# Redesigning a nanobody against a Veillonella phage baseplate plug protein

The target is a phage baseplate plug family protein from Veillonella, or possibly one domain of it: MYQIELADANDFVTKVTLDGDIYYLHFAWSGTMWTLDVRDSNNIDIVRGIAVRANYPLLLPYSRLLPLKGQLLVIINAKDLDITRSDFVEGRAKLVYMTAEEVEAIATSIS

The starting binder is a 113-residue nanobody: DVQLVESGGGLVQPGGSLRLSCAASESISDIFFMAWYRQGPGEQRELVAVIADKGGTYYADSVKGRFTISRDNAKNMVYLLMSNLRPEDTAVYYCNRLGFDPWGQGTQVTVSS

Backbone model:
């Protein structure tokens, strides 16, 4: 598994390699939560408007739309699971990509 | 912040075993992931093993089948049982909340003939 860095901005795109393929992740702060769009290697939207929630497999509802077998998970360094605008930049939250093998190994803890 | 104190390191011959312990200053029962990392001389910290709150585990390919992570939430303890140790396992080992600050001082493991 590996961490994906979020920028200190309300709207940005970051390039990532997931399962050996290039994707673009578009993050936007709505005023109350982070949202995520997943784009293909041509920067074209595959899935839009994923709510970024802590301790939840973010891609699970979209498995039919995405070729990805892994999951994105937000892990928060606090008991309060609400993610603030600054939690990623300040290191209180981390976005992690987990491969299919990793997800299977710990699946009972993320369901 | 949870304070983490690693112990159980030492000098061991190739093929030997060690059990590392991690004592937490607060309850870990609400902590979703606990992990062991290691750092060799001049290297970056690398993830070794992860254990989730309900017991699911993950291991880096380099240690899979040789290392076992466990947690005892009642005692606020995390363990790493290392077996069939190799010279490349030589590192400072850290217990941590999946890469969050703060880090403990770690415990040195040296595998040498």
């Amino acid at each position: 598994m590996y961490q994906i860095e979020l920028a200190d901005a309300n709207d940005f795109v970051t390039k990532v390699t997931l399962d050996g393929d290039i994707y673009y992740l578009h993050f936007a702060w709505s005023g109350t939560m982070w949202t995520l769009d997943v784009r293909d290697s041509n920067n074209i939207d595959i899935v839009r408007g994923i709510a970024v929630r802590a301790n939840y497999p973010l891609l699970l509802p979209y498995s039919r739309l995405l070729p990805l077998k892994g999951q994105l998970l937000v892990i928060i360094n606090a008991k309060d699971l609400d993610i603030t605008r600054s939690d990623f930049v300040e290191g209180r939250a981390k976005l992690v990509y987990m491969t299919a093998e990793e997800v299977e190994a710990i699946a009972t803890s993320i369901s | 912040d949870v304070q983490l104190v690693e112990s159980g390191g030492g000098l061991v011959q190739p093929g030997g075993s060690l059990r590392l312990s991690c004592a937490a200053s607060e309850s870990i029962s609400d902590i979703f992931f606990m992990a062991w990392y290691r750092q060799g001389p001049g290297e970056q910290r690398e993830l070794v093993a992860v254990i989730a709150d309900k017991g699911g585990t993950y291991y880096a390919d380099s240690v899979k089948g040789r290392f076992t992570i466990s947690r005892d939430n009642a005692k606020n303890m995390v363990y790493l049982l290392m077996s069939n140790l190799r010279p490349e396992d030589t590192a400072v080992y850290y217990c941590n909340r999946l890469g969050f600050d703060p880090w403990g001082q770690g415990t040195q493991v040296t595998v040498s003939s």

The site combines strand residues such as L73, I75 and K94, loops around N77 and G91 to A93, and a helical surface running from E101 to S109. At the start, the nanobody's CDR1 reaches the strands and the end of the helix, CDR2 lies along the helix, and CDR3 meets the loops and the target's first residue, M1. Numbering is sequential along each chain and follows no antibody scheme.

Nothing here was measured: every structure and outcome comes from a computational prediction. Each round makes one or more replacements in the nanobody and compares the result with the current lead, initially the starting design.

## Round 1: T57V

T57V, in CDR2, is predicted to weaken binding. The threonine only grazes the target's A105 and I106, and with valine the model cannot place the nanobody reliably. The two side chains are nearly the same size, so the missing hydroxyl may matter, though the old contacts do not show why.

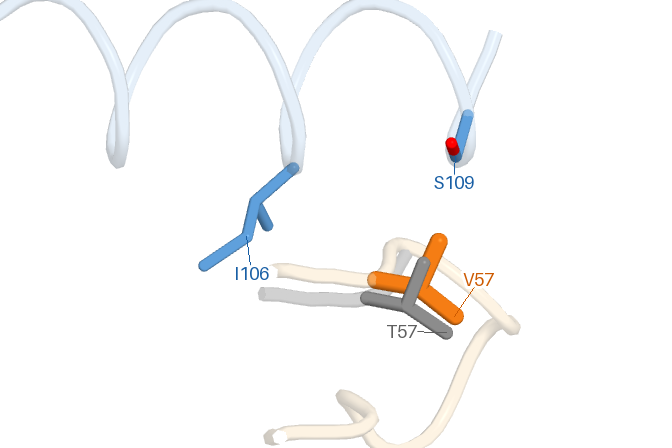
T57V near target residues I106 and S109, with the old side chain in gray, the new one in orange and the target's residues in blue. Here and below, any dashes link polar atoms that lie close in one sampled model; the text goes by what most predictions agree on, which may be fewer bonds.

## Round 2: D53N and G56L

Together, the CDR2 replacements D53N and G56L score far below the current lead. D53 brushes the target's S109, while G56 lies lightly against A105, I106 and S109. The variant has no dependable binding arrangement. Leucine could crowd the helix, but D53N also removes a charge, and this round cannot separate the two effects.

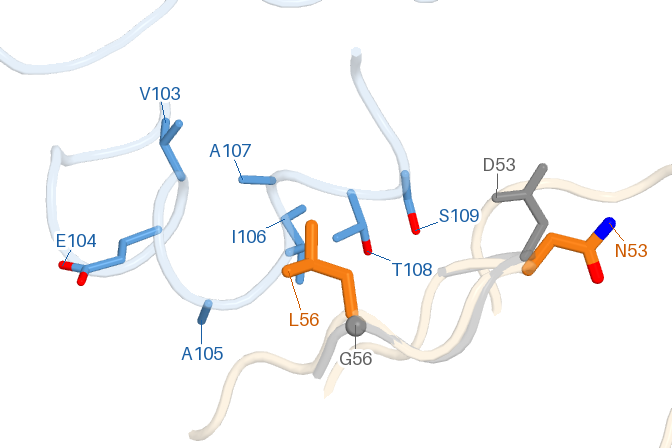
G56L and D53N, laid onto the earlier design's pose, beside target residues V103 to S109.

## Round 3: F100Q

The predicted effect of F100Q is negative. This CDR3 phenylalanine rests against the target's I75 to N77 and G91 to K94, and with glutamine the docking becomes uncertain. A flexible, polar side chain is probably a poor substitute for a flat ring that covers so much surface.

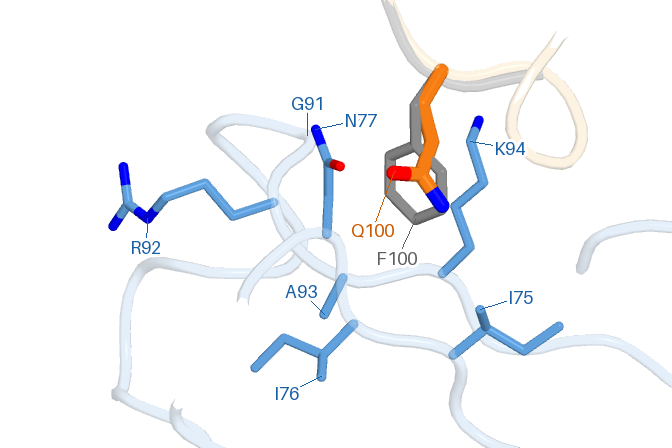
F100Q, laid onto the earlier design's pose, with target residues I75 to N77 and G91 to K94.

## Round 4: G56E

On its own, G56E is predicted to be very harmful. Glutamate puts bulk and charge where the glycine skims the target helix, and no reliable complex emerges. Either property could be responsible, as could the loss of glycine's backbone freedom.

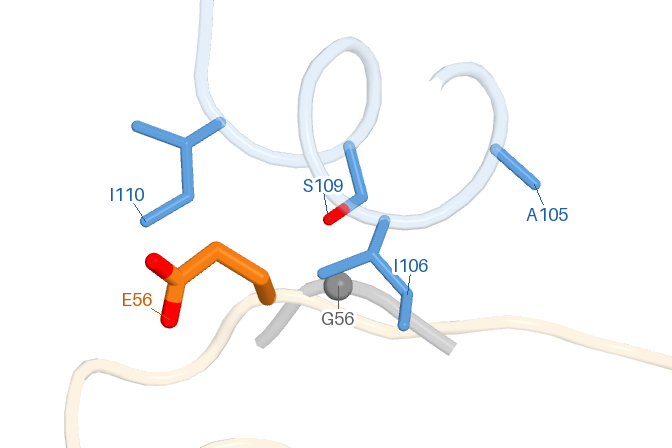
G56E beside target residues A105, I106, S109 and I110.

## Round 5: G56I

G56I scores far below the current lead, and the nanobody's position is again unresolved. A hydrophobic side chain might seem a natural partner for the target's A105 and I106, yet isoleucine fares as poorly as glutamate. That suggests a problem of space or loop shape more than polarity.

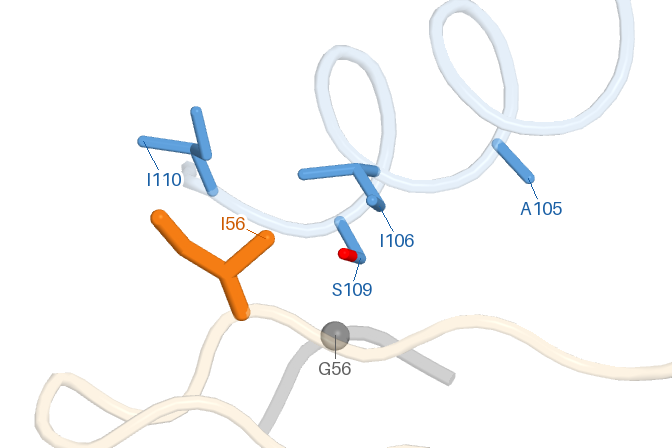
G56I beside target residues A105, I106, S109 and I110.

## Round 6: F100L

Replacing F100 with leucine is predicted to weaken binding. The ring's contacts around the target's I75, A93 and K94 give way to an uncertain placement. Leucine is hydrophobic where glutamine was polar, so this patch seems to need phenylalanine's shape as well as its nonpolar character.

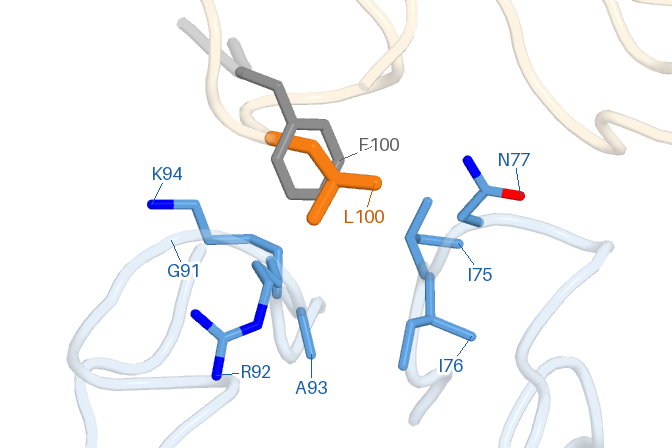
F100L with target residues I75 to N77 and G91 to K94.

## Round 7: Y58N

Y58N has a strongly negative predicted effect. The CDR2 tyrosine leans on E102 of the target helix, and the asparagine variant cannot be docked with confidence. A large ring can cover the nonpolar stem of a glutamate, which the much shorter asparagine probably cannot reach.

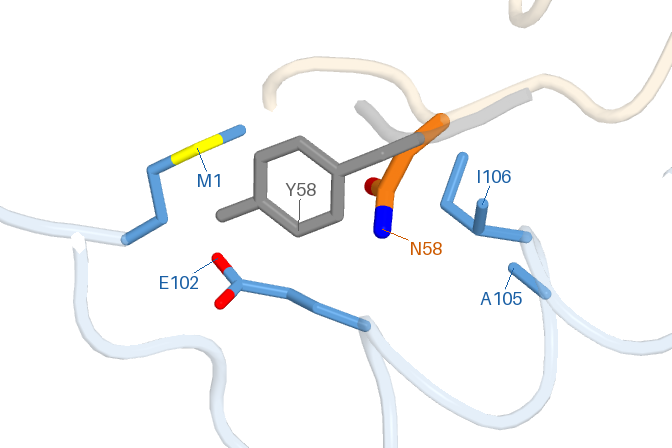
Y58N with target residues M1, E102, A105 and I106.

## Round 8: F32Q and R97S

Combining F32Q in CDR1 with R97S in CDR3 is predicted to strengthen binding greatly. F32 touched the target's N55, L73, S109 and I110. Q32 keeps only N55 from that set and adds a backbone hydrogen bond to N77. Serine at 97 still hydrogen-bonds to N77, without arginine's packing against it.

Elsewhere, the binder's D30, I31 and Y58 gain contact with the target's A78, N77 and A105 respectively, while F100 lets go of N77 and G91. Removing bulk may let CDR1 settle against the N77 loop, although neither replacement can be credited alone here. Both are carried forward in the new lead.

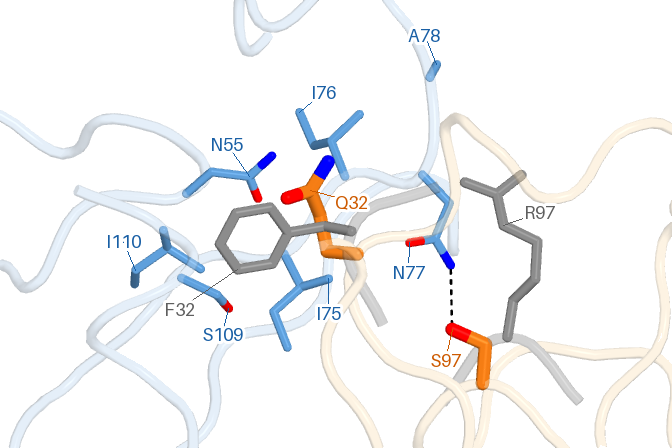
F32Q and R97S with target residues N55, I75 to A78, S109 and I110.

## Round 9: G56F

G56F is predicted to be very harmful to the current lead. The glycine still sits just off the target's A105 and I106, and a ring in its place leaves the model without a trustworthy complex. The changes to the other loops apparently have not opened any room here.

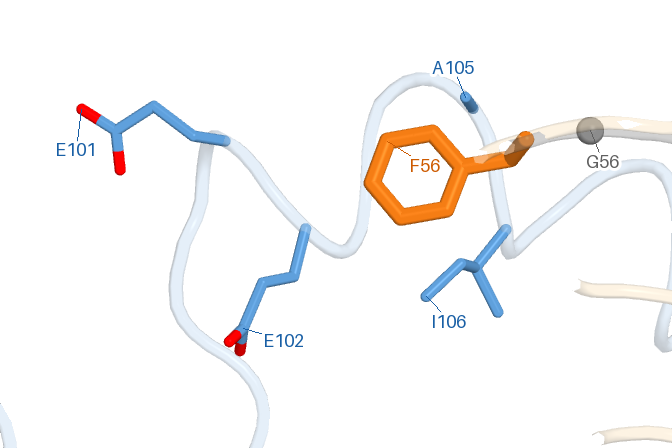
G56F near target residues E101, E102, A105 and I106.

## Round 10: A52N

A52N is predicted to be harmless, scoring about level with the current lead. The CDR2 alanine hardly reaches the target's I106 and S109, whereas asparagine presses against I106 and hydrogen-bonds to its backbone. The binder's F100 regains N77, but K54 loses contact with S109. The new bond may only repay the cost of taking a polar group out of water. Alanine stays.

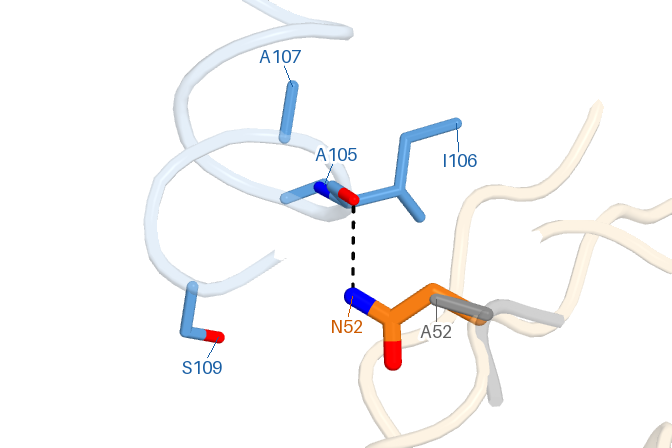
A52N beside target residues A105, I106, A107 and S109.

## Round 11: G99E

With G99E, the design scores far below the current lead. This CDR3 glycine hydrogen-bonds through its backbone to the target's K94. A glutamate near a lysine looks attractive on paper, but the variant has no well-defined placement. The loop may depend on glycine's small size or flexibility to make its approach.

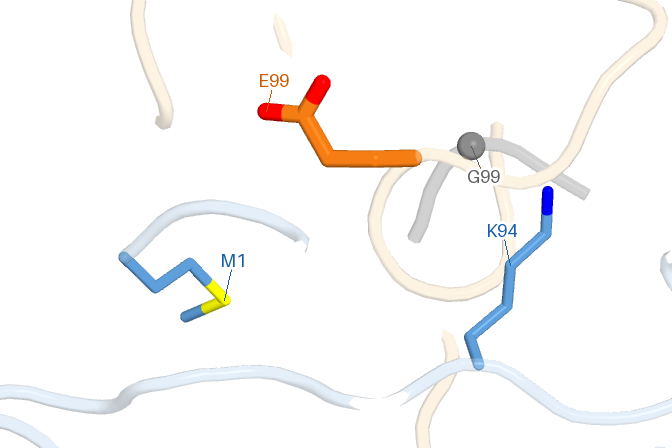
G99E with target residues M1 and K94.

## Round 12: Y58H and F100H

The pair Y58H and F100H is predicted to weaken binding sharply. In the current lead, Y58 covers the target's E101, E102 and A105, and F100 covers I75, A93 and K94. With both histidines, docking is unreliable. Smaller, more polar rings may cover these surfaces poorly, but the loss cannot be assigned to either position.

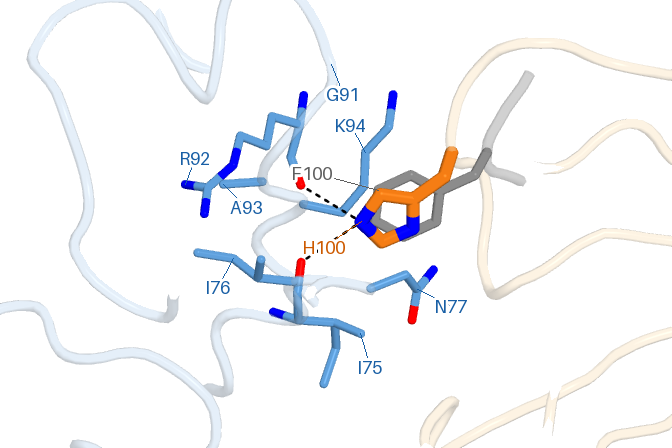
F100H with target residues I75 to N77 and G91 to K94.

## Round 13: Q32L

Q32L is predicted to be helpful. Leucine keeps glutamine's contact with the target's N55 and the backbone hydrogen bond to N77, which does not need a polar side chain. It also reaches I75. A hydrophobic residue of moderate size plausibly suits this nonpolar strand surface while preserving the CDR1 arrangement. The variant becomes the current lead.

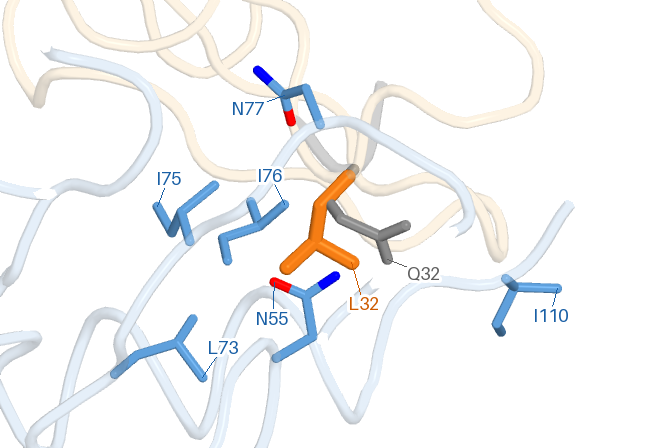
Q32L with target residues N55, L73, I75 to N77 and I110.

## Round 14: D30Q and G56V

For D30Q with G56V, the predicted effect is strongly negative. In CDR1, D30 touches the target's A78 and K79, while the uncharged Q30 keeps only K79. Valine at 56 sits against S109, where glycine only brushed I106 and S109, and the binder's L32 loses I75. The result fits the other replacements of G56, so it says little about D30Q alone.

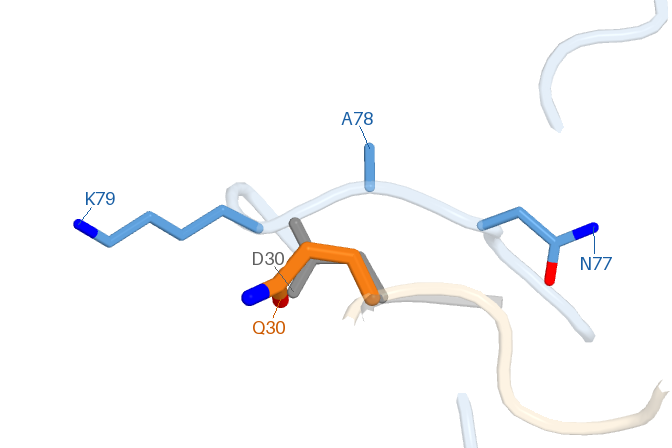
D30Q beside target residues N77, A78 and K79.

## Round 15: A52L and G99P

A52L and G99P together score far below the current lead. Alanine at 52 grazes the target's I106, and leucine makes only marginal contact with I106, S109 and I110. Position 99 trades a light touch on K94 for contact with M1.

The nanobody also moves on the target. Its F33, L98 and F100 pick up M1, I75 and Q3 respectively, and D61 escapes the like charge of the target's E101. However, Y58 leaves E102 and S97 loses its hydrogen bond to N77. Proline may distort CDR3, or leucine may displace CDR2; the pair does not tell us which.

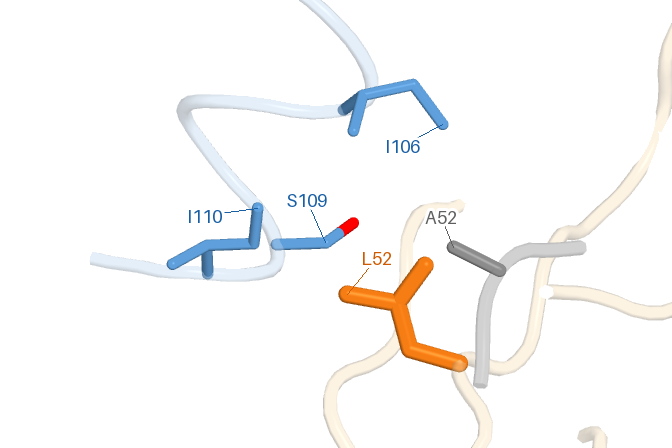
A52L near target residues I106, S109 and I110.

## Round 16: F33S

F33S is predicted to weaken binding considerably. This CDR1 ring sits on a hydrophobic patch formed by the target's L73, I75, M98 and I106, and serine offers only a backbone hydrogen bond to N77. The binder settles differently: L32 gains A78 but loses N55, D30 leaves A78, and I31 leaves N77. The ring likely anchors the whole loop, a job the new bond cannot do.

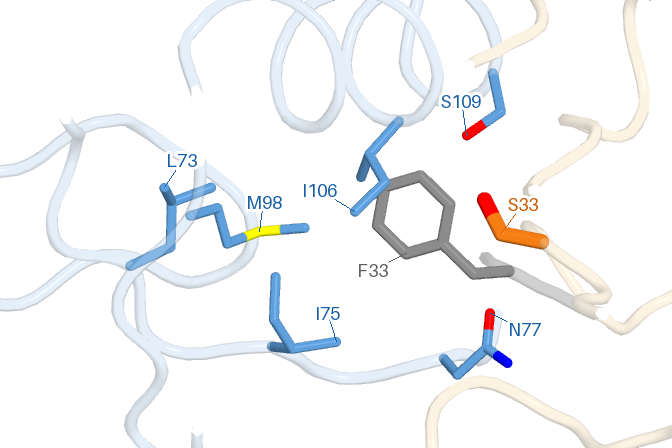
F33S with target residues L73, I75, N77, M98, I106 and S109.

## Round 17: K54S

K54S, in CDR2, is predicted to strengthen binding. The lysine has no consistent partner in the current lead, while serine tucks against the target's I110. A short, neutral side chain probably fits beside this hydrophobic residue more easily than a long, charged one. The replacement is kept, making this variant the current lead.

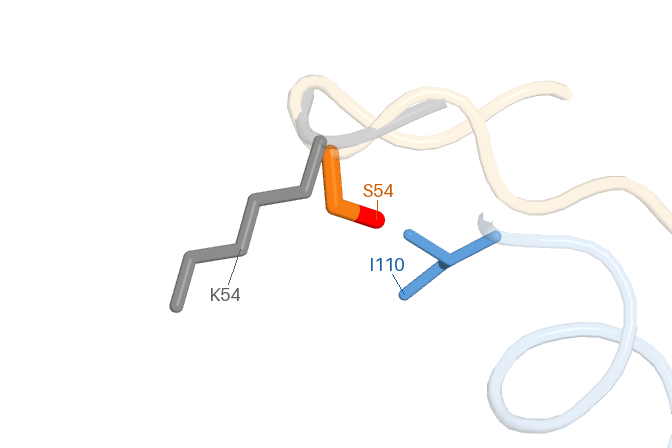
K54S beside target residue I110.

## Round 18: S97R

Restoring the original arginine with S97R is predicted to be very harmful. Serine's hydrogen bond to the target's N77 is exchanged for a backbone one. Further away, the binder's D30, F33 and Y58 lose A78, M98 and A105 respectively.

The D30 and Y58 contacts first appeared in round 8. This reversal isolates position 97 and suggests that a small residue there lets the other loops sit closer, at least alongside L32 and S54. Serine stays.

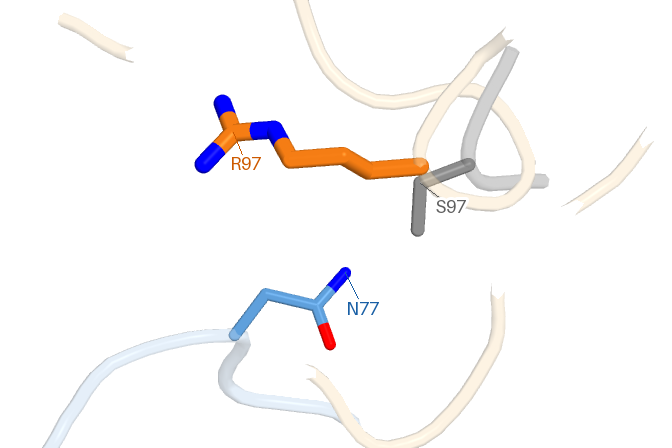
S97R beside target residue N77.

## Round 19: F100Y

F100Y has a large negative predicted effect. Phenylalanine contacts the target's I75, A93 and K94, whereas tyrosine retains only K94. The salt bridge between the binder's D30 and the target's K79 disappears too. The added hydroxyl may prevent the ring from seating, which fits a patch that is particular about both shape and polarity.

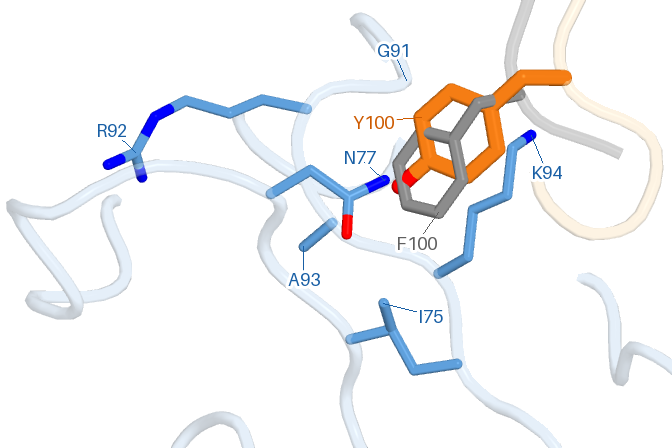
F100Y with target residues I75, N77 and G91 to K94.

## The final design

The best design overall is the round 17 variant, which carries F32L, K54S and R97S. It scores far above the starting nanobody, and its predicted interface is a confident one.

Its sequence is: DVQLVESGGGLVQPGGSLRLSCAASESISDILFMAWYRQGPGEQRELVAVIADSGGTYYADSVKGRFTISRDNAKNMVYLLMSNLRPEDTAVYYCNSLGFDPWGQGTQVTVSS

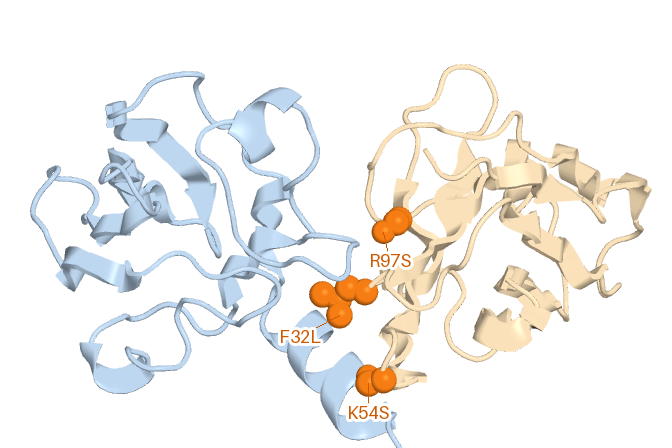
The whole final complex, with the target in pale blue, the binder in pale orange and the side chains that differ from the start as orange spheres.

## What this target wants from a binder

The predictions favor hydrophobic coverage of the target's strands. The binder's F33 lies over L73, I75 and M98, L32 meets N55 and I75, and F100 spans I75, A93 and K94. Leucine does better than glutamine at 32, serine is a poor substitute at 33, and nothing tried at 100 matches phenylalanine, not even tyrosine.

Around the target's N77, they favor a close approach with little bulk. Serine at binder position 97 hydrogen-bonds there, as does the backbone of L32, and arginine at 97 is best avoided. Next door, the binder's D30 forms a salt bridge with K79, though it was never changed alone. Glycine is preferred at 99, where its backbone bonds to the target's K94.

Along the helix, the favored binder has a large ring and several small residues. Y58 covers the target's E102, A105 and I106, T57 hydrogen-bonds to S109, and S54 meets I110. Position 52 accepts asparagine with no predicted gain. Above all, the predictions favor keeping glycine at 56: despite its faint contacts, every variant with a side chain there scores far below the design it came from.